# Side-chain changes in a nanobody against a bacterial ribonuclease P protein

A site built largely from polar loops poses a chemical problem: its charged side chains and exposed backbone groups are already well served by water, and a binder must replace each water contact it displaces. The protein component of bacterial ribonuclease P presented such a site to a nanobody (VHH) of 118 residues. All structures and binding outcomes described here were computed, not measured.

Target sequence: MNAVSSQTFPKYLRLQNTLDFKRIFAHGYRENLEFIKIISLENSFEFPRLGIVAGKKNLPKAVLRTKFKRVLREIFRKNKHNLSSKDYIAISTKKIKDIGSSYSGKDFERFIEGIH

Starting nanobody: QVQLQESGGGLVQPGGSLRLSCAASGSTSDIYRMGWYRQVPGKERELVATIRDDGTTYFADSARGRFTISRGNAKNTVYLQMNNLKPEDTAVYYCWSTTRRSPALKTWGQGTQVTVSS

A model of the two together, with the target as the first chain:
Amino acid sequence: MNAVSSQTFPKYLRLQNTLDFKRIFAHGYRENLEFIKIISLENSFEFPRLGIVAGKKNLPKAVLRTKFKRVLREIFRKNKHNLSSKDYIAISTKKIKDIGSSYSGKDFERFIEGIH
Amino acid sequence: QVQLQESGGGLVQPGGSLRLSCAASGSTSDIYRMGWYRQVPGKERELVATIRDDGTTYFADSARGRFTISRGNAKNTVYLQMNNLKPEDTAVYYCWSTTRRSPALKTWGQGTQVTVSS
Repeated sequence: MNAVSSQTFPKYLRLQNTLDFKRIFAHGYRENLEFIKIISLENSFEFPRLGIVAGKKNLPKAVLRTKFKRVLREIFRKNKHNLSSKDYIAISTKKIKDIGSSYSGKDFERFIEGIH
Repeated sequence: QVQLQESGGGLVQPGGSLRLSCAASGSTSDIYRMGWYRQVPGKERELVATIRDDGTTYFADSARGRFTISRGNAKNTVYLQMNNLKPEDTAVYYCWSTTRRSPALKTWGQGTQVTVSS
């Protein structure tokens, strides 16, 4: 897939439907990482999808929530061919002061690479 | 603990046919999907075909109508029948499998070269 620099994350990789979030929360397999929790469930597509829950409790500033989502989406996009065709929800679970020095997505990267 | 072994690659003329095989061994009872990707050096790998444990299949547009995917009787072997081959089908073909639970990543075979040239 050839990504144009102005379009960082294709729409088909996004989990946006409220019913899909509900289904995954109800039936998904849960894994706790250092800064996030992952809930995953098989989907009916031939590609993985990502939804992100960036709550104000752990990410109080809007710019921080935007940067958090961007980091996770980039990691996901780069690894989409290696991932199983599942729906994934990534949920912030620990307060993050800054994207970069405090959080760079390393726990998510390791999860996707299978290094744990 | 799943191992995948591909076979059936080779050199074929345009318009010809090849049948690729992929045998899964190890802890195979949780395998949910199996399929094929292909990769031309220097290019992004591309999905070719998928088969699920219930027999449901999927084909990329480039393969639809020319390729078929099937399972052996024991469901641990997957076949890709490739007909009417074209030079643009030249690539390394990788078998892959996934399980319903863990791990999150596909298991990949070693790859088998398919070359279509006159």

Residues were numbered sequentially along each chain, not by an antibody scheme. Each variant carried one change to the nanobody and was compared with the parent sequence, the best design up to that point.

## A104→P

In CDR3, A104 hydrogen-bonded through its backbone to target S84 and rested against target Y88 and F111. Proline made predicted binding much weaker. No reliable pose emerged, plausibly because proline lacks the amide hydrogen used in backbone pairing.

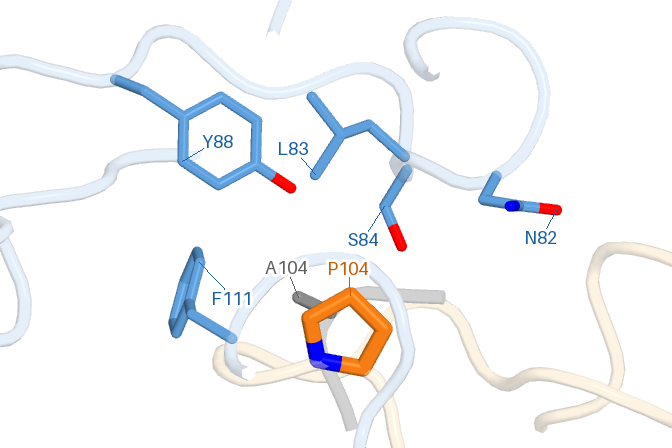
A104→P near target S84, Y88 and F111, with the old side chain gray, the new one orange and target residues blue. These views use one predicted model apiece and draw its polar contacts as dashes; only those that persist from model to model count as bonds in the text.

## P103→G

The neighboring P103 only grazed target S84 and K86. With glycine, computed binding went up, and the variant became the parent sequence. The backbone of G103 bonded to target K86, while that of nanobody R101 let go of it. Removing the ring probably let the loop settle more favorably.

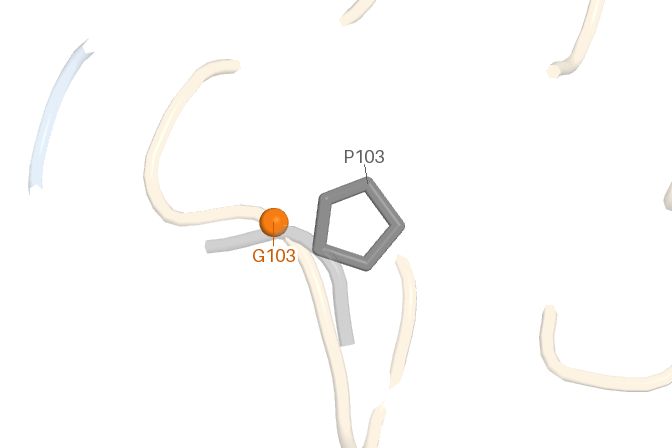
Close-up of P103→G, with no target residue near enough to be drawn.

## R52→F

R52 in CDR2 formed a salt bridge with target E46 and a hydrogen bond to the backbone of target S44. Predicted affinity fell sharply with phenylalanine. The complex could not be placed with confidence, and an aromatic ring could have supplied neither polar interaction.

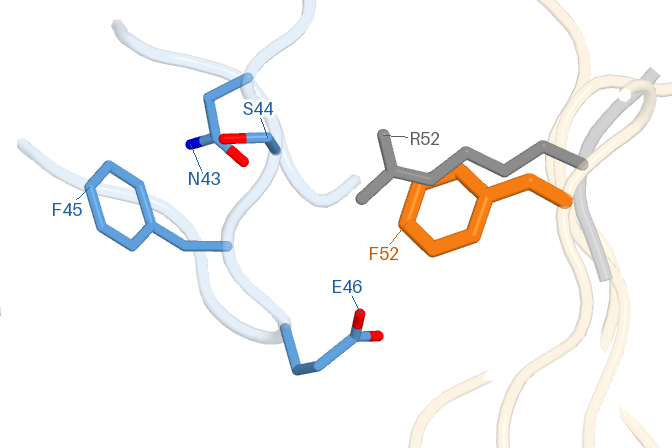
R52→F beside target S44 and E46.

## L105→S

L105 in CDR3 lay against target N82, L83 and I112. The predicted effect of serine was positive, and the change was carried forward. S105 hydrogen-bonded to N82 and the backbone of I112, and framework Y37 gained a hydrogen bond and packing with target H81. A small hydroxyl apparently suited these polar groups better than leucine's hydrocarbon.

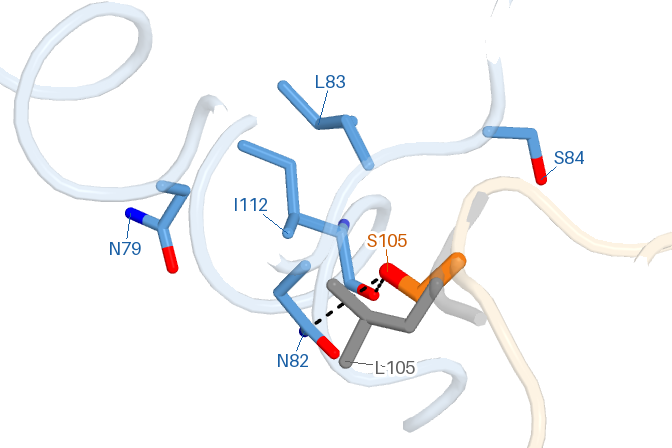
L105→S among target N82, L83 and I112.

## R101→M

In the parent sequence, CDR3 residue R101 leaned on target Y29. Methionine sent computed binding far down. Its backbone bonded to target K86, but the Y29 contact disappeared, as did the hydrogen bonds from framework Y37 and E44 to target H81. Arginine against the aromatic ring may have helped position the whole nanobody.

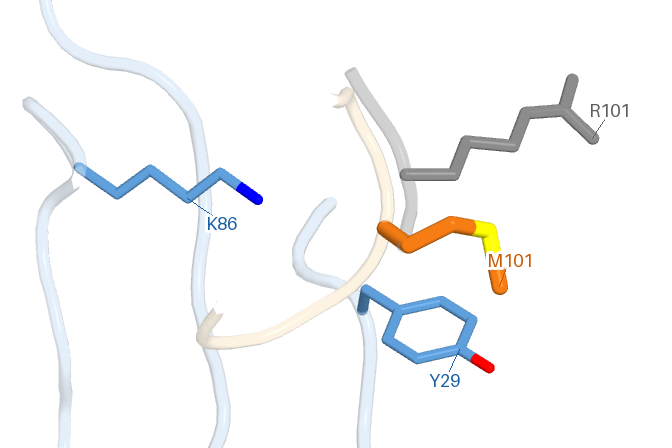
R101→M near target Y29 and K86.

## Y58→F

Y58 in CDR2 packed against target E46. Predicted binding was essentially unchanged with phenylalanine, and tyrosine was kept. F58 made the same contact, suggesting that the hydroxyl added little.

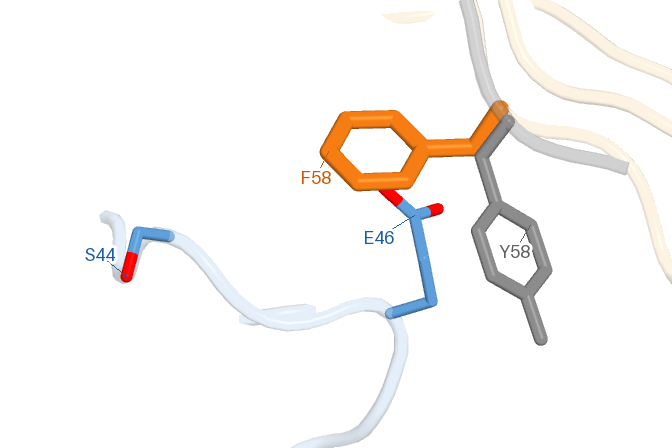
Y58→F near target S44 and E46.

## G103→V

G103 reached target K86 through a backbone hydrogen bond. On substitution with valine, predicted affinity fell. V103 lost that bond and only brushed target S84 and K86, perhaps because a branched side chain disfavored the backbone shape that glycine allowed.

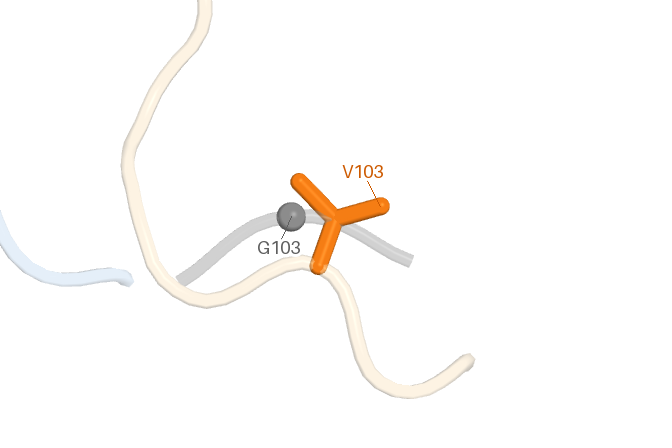
Close-up of G103→V, with no target residue within drawing range.

## T98→S

T98, early in CDR3, packed against target S84. Serine gave stronger predicted binding and entered the parent sequence. S98 hydrogen-bonded to S84, and nanobody Y32 gained a bond to the backbone of target S85. Losing the methyl group likely freed the hydroxyl to face its partner.

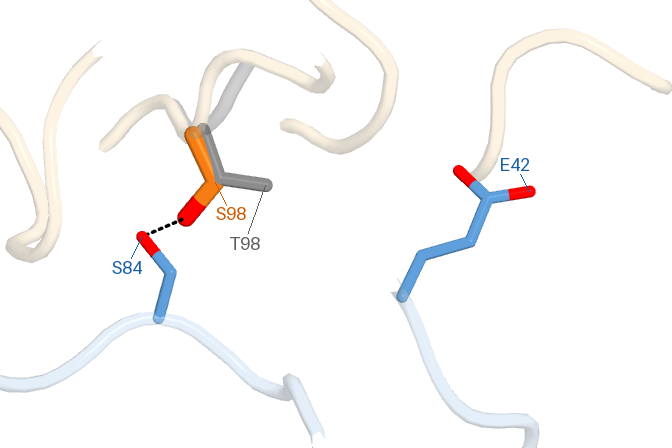
T98→S with target E42 and S84.

## R33→T

R33 in CDR1 formed a salt bridge with target E46 and bonded to the backbone of target N43 and F45. Threonine had a strongly negative predicted effect. T33 made no lasting contact, probably being too short. Nanobody R52 shifted from target S44 to the vacated backbone sites, evidently without making up the loss.

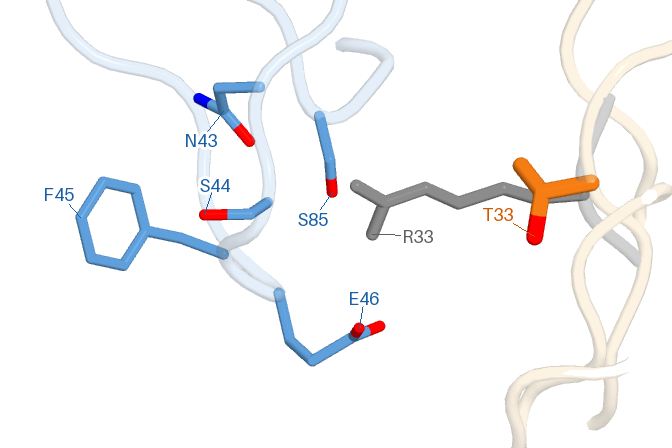
R33→T beside target N43, F45 and E46.

## R33→H

The same arginine, with its bonds to target N43, F45 and E46, was next replaced by histidine. Computed binding stayed about level, and arginine was retained. Nanobody R52 shifted as it had with threonine, but H33 hydrogen-bonded to E46. Reaching this carboxylate therefore seemed more important than forming a salt bridge with it.

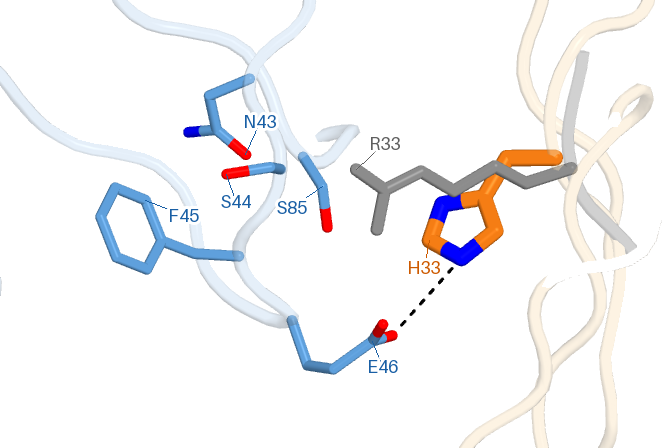
R33→H beside target N43, F45 and E46.

## G103→P

Proline was returned to position 103, where glycine bonded to target K86, in a sequence that now carried S98 and S105. Predicted affinity fell steeply. No dependable pose was found, although the starting nanobody had accommodated this proline. The altered loop may have come to rely on glycine's flexibility.

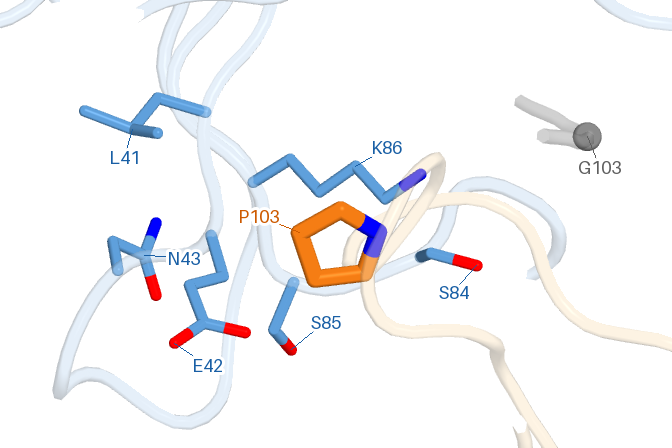
G103→P laid onto the parent's pose, near target S84, S85 and K86.

## S98→N

S98 hydrogen-bonded to target S84. With asparagine in its place, computed binding went down markedly. N98 merely packed against S84, while nanobody Y32 lost its bond to target S85 and Y37 left target H81. The larger amide probably could not reproduce serine's geometry.

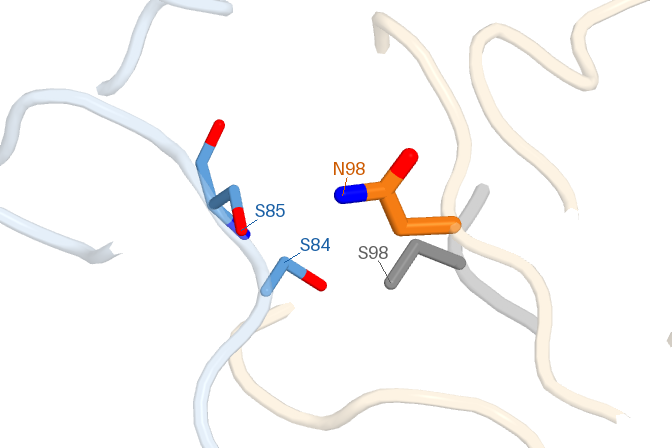
S98→N next to target S84 and S85.

## T50→P

T50 in CDR2 both packed against target E46 and hydrogen-bonded to it. Predicted binding was far weaker with proline. The variant had no trustworthy pose; proline removed the hydroxyl and may also have distorted the nanobody's strand.

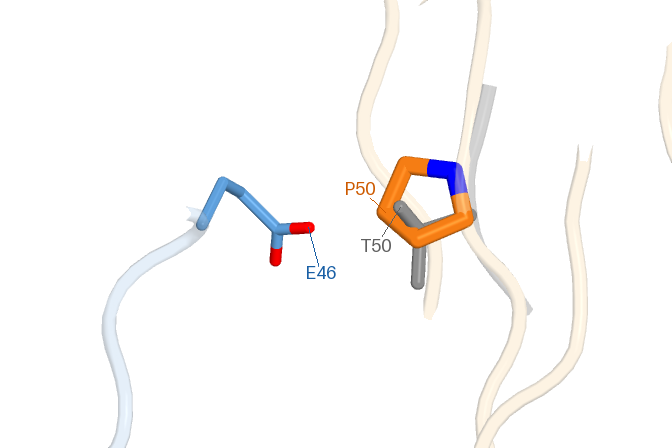
T50→P superimposed on the parent's pose, beside target E46.

## S98→G

Changing S98 to glycine removed the side chain that bonded to target S84. The predicted effect was negative and large. G98 scarcely reached S84, and nanobody Y37 again lost target H81. Alongside threonine and asparagine, this suggested that the position needed a compact, unhindered hydroxyl rather than small size alone.

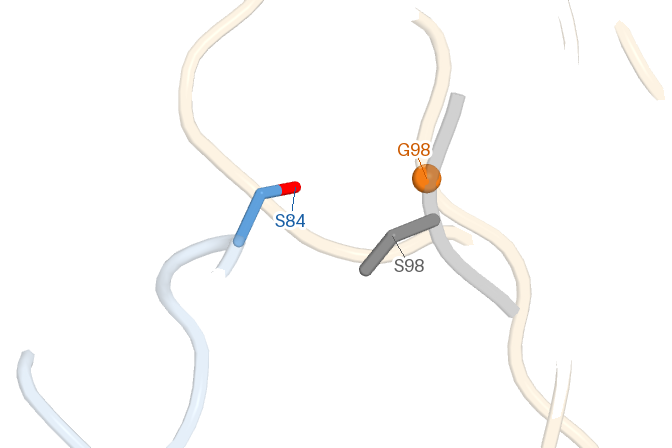
S98→G next to target S84.

## R100→K

R100 in CDR3 formed a salt bridge with target E42, and its backbone bonded to target K86. Lysine lowered predicted affinity considerably. K100 kept the backbone bond and still touched E42, but the salt bridge vanished, along with the bonds from nanobody G103 to target K86 and Y37 to target H81. Charge alone seemed insufficient without arginine's reach and broad guanidinium group.

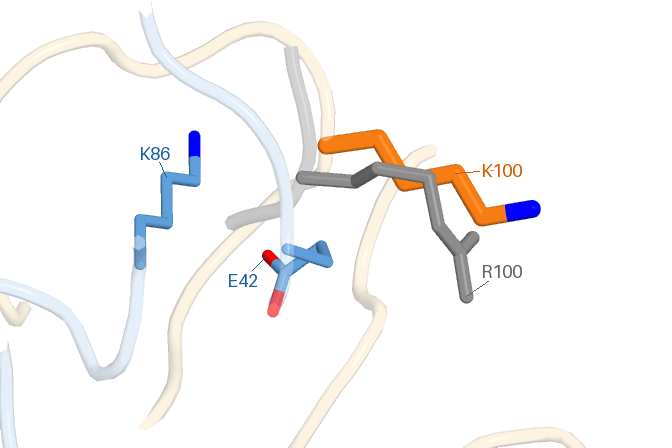
R100→K with target E42 and K86.

## S102→P

S102 in CDR3 made only glancing contact with target K86. Computed binding went down a long way with proline. P102 touched the target just as lightly, and nanobody A104 gained packing on target Y88, so the contacts did not explain the result. Strain in the loop was one possibility.

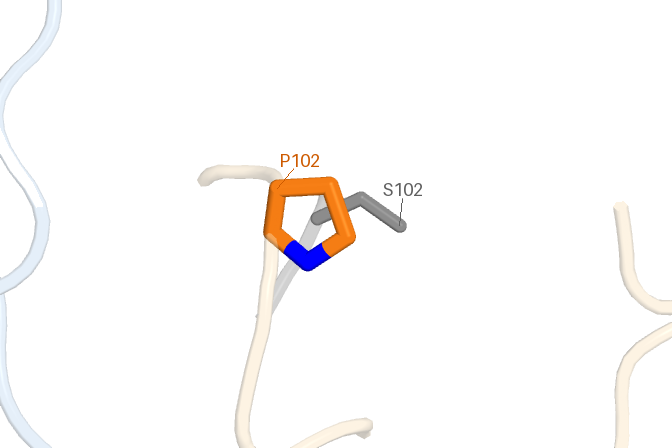
Close-up of S102→P, with no target residue close enough to appear.

## S105→P

S105 hydrogen-bonded to target N82 and the backbone of target I112. Proline left predicted binding much weaker. P105 packed against both residues but bonded to neither, and nanobody Y37 and R101 lost target H81 and Y29, respectively. As with leucine, nonpolar contact appeared a poor substitute for the hydroxyl.

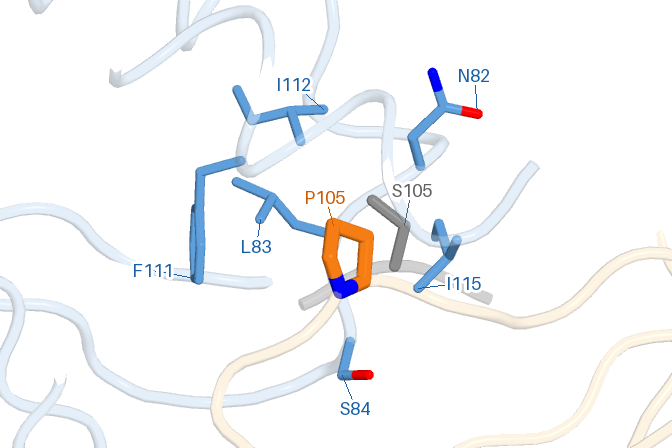
S105→P among target N82, L83 and I112.

## The resulting design

The best design combined T98→S, P103→G and L105→S, all in CDR3. Its predicted binding was far stronger than that of the starting nanobody, and its interface was modelled with confidence.

Final nanobody: QVQLQESGGGLVQPGGSLRLSCAASGSTSDIYRMGWYRQVPGKERELVATIRDDGTTYFADSARGRFTISRGNAKNTVYLQMNNLKPEDTAVYYCWSSTRRSGASKTWGQGTQVTVSS

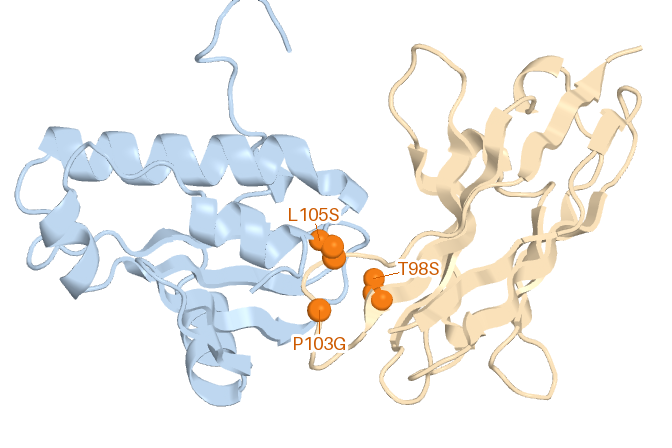
The whole final complex, with the target pale blue, the nanobody pale orange and the changed side chains as orange spheres.

## What the predictions favored

At the target's acidic patch, the predictions favored hydrogen-bond donors around E46: arginine at nanobody position 52, threonine at 50, and arginine or histidine at 33. Either tyrosine or phenylalanine served at 58. Arginine was preferred at 100, facing target E42, and at 101, against target Y29.

Along target N82 to K86, they favored a CDR3 able to bond through its backbone, with glycine at 103 and alanine at 104, and serines at 98 and 105 to reach target S84, N82 and I112. The bond from framework Y37 to target H81 was lost in many of the poorer variants and appeared worth preserving.

The changes to avoid were proline at 50 or anywhere from 102 to 105, valine at 103, a bulkier or absent side chain at 98, and replacements that left the target's carboxylates without their polar partners.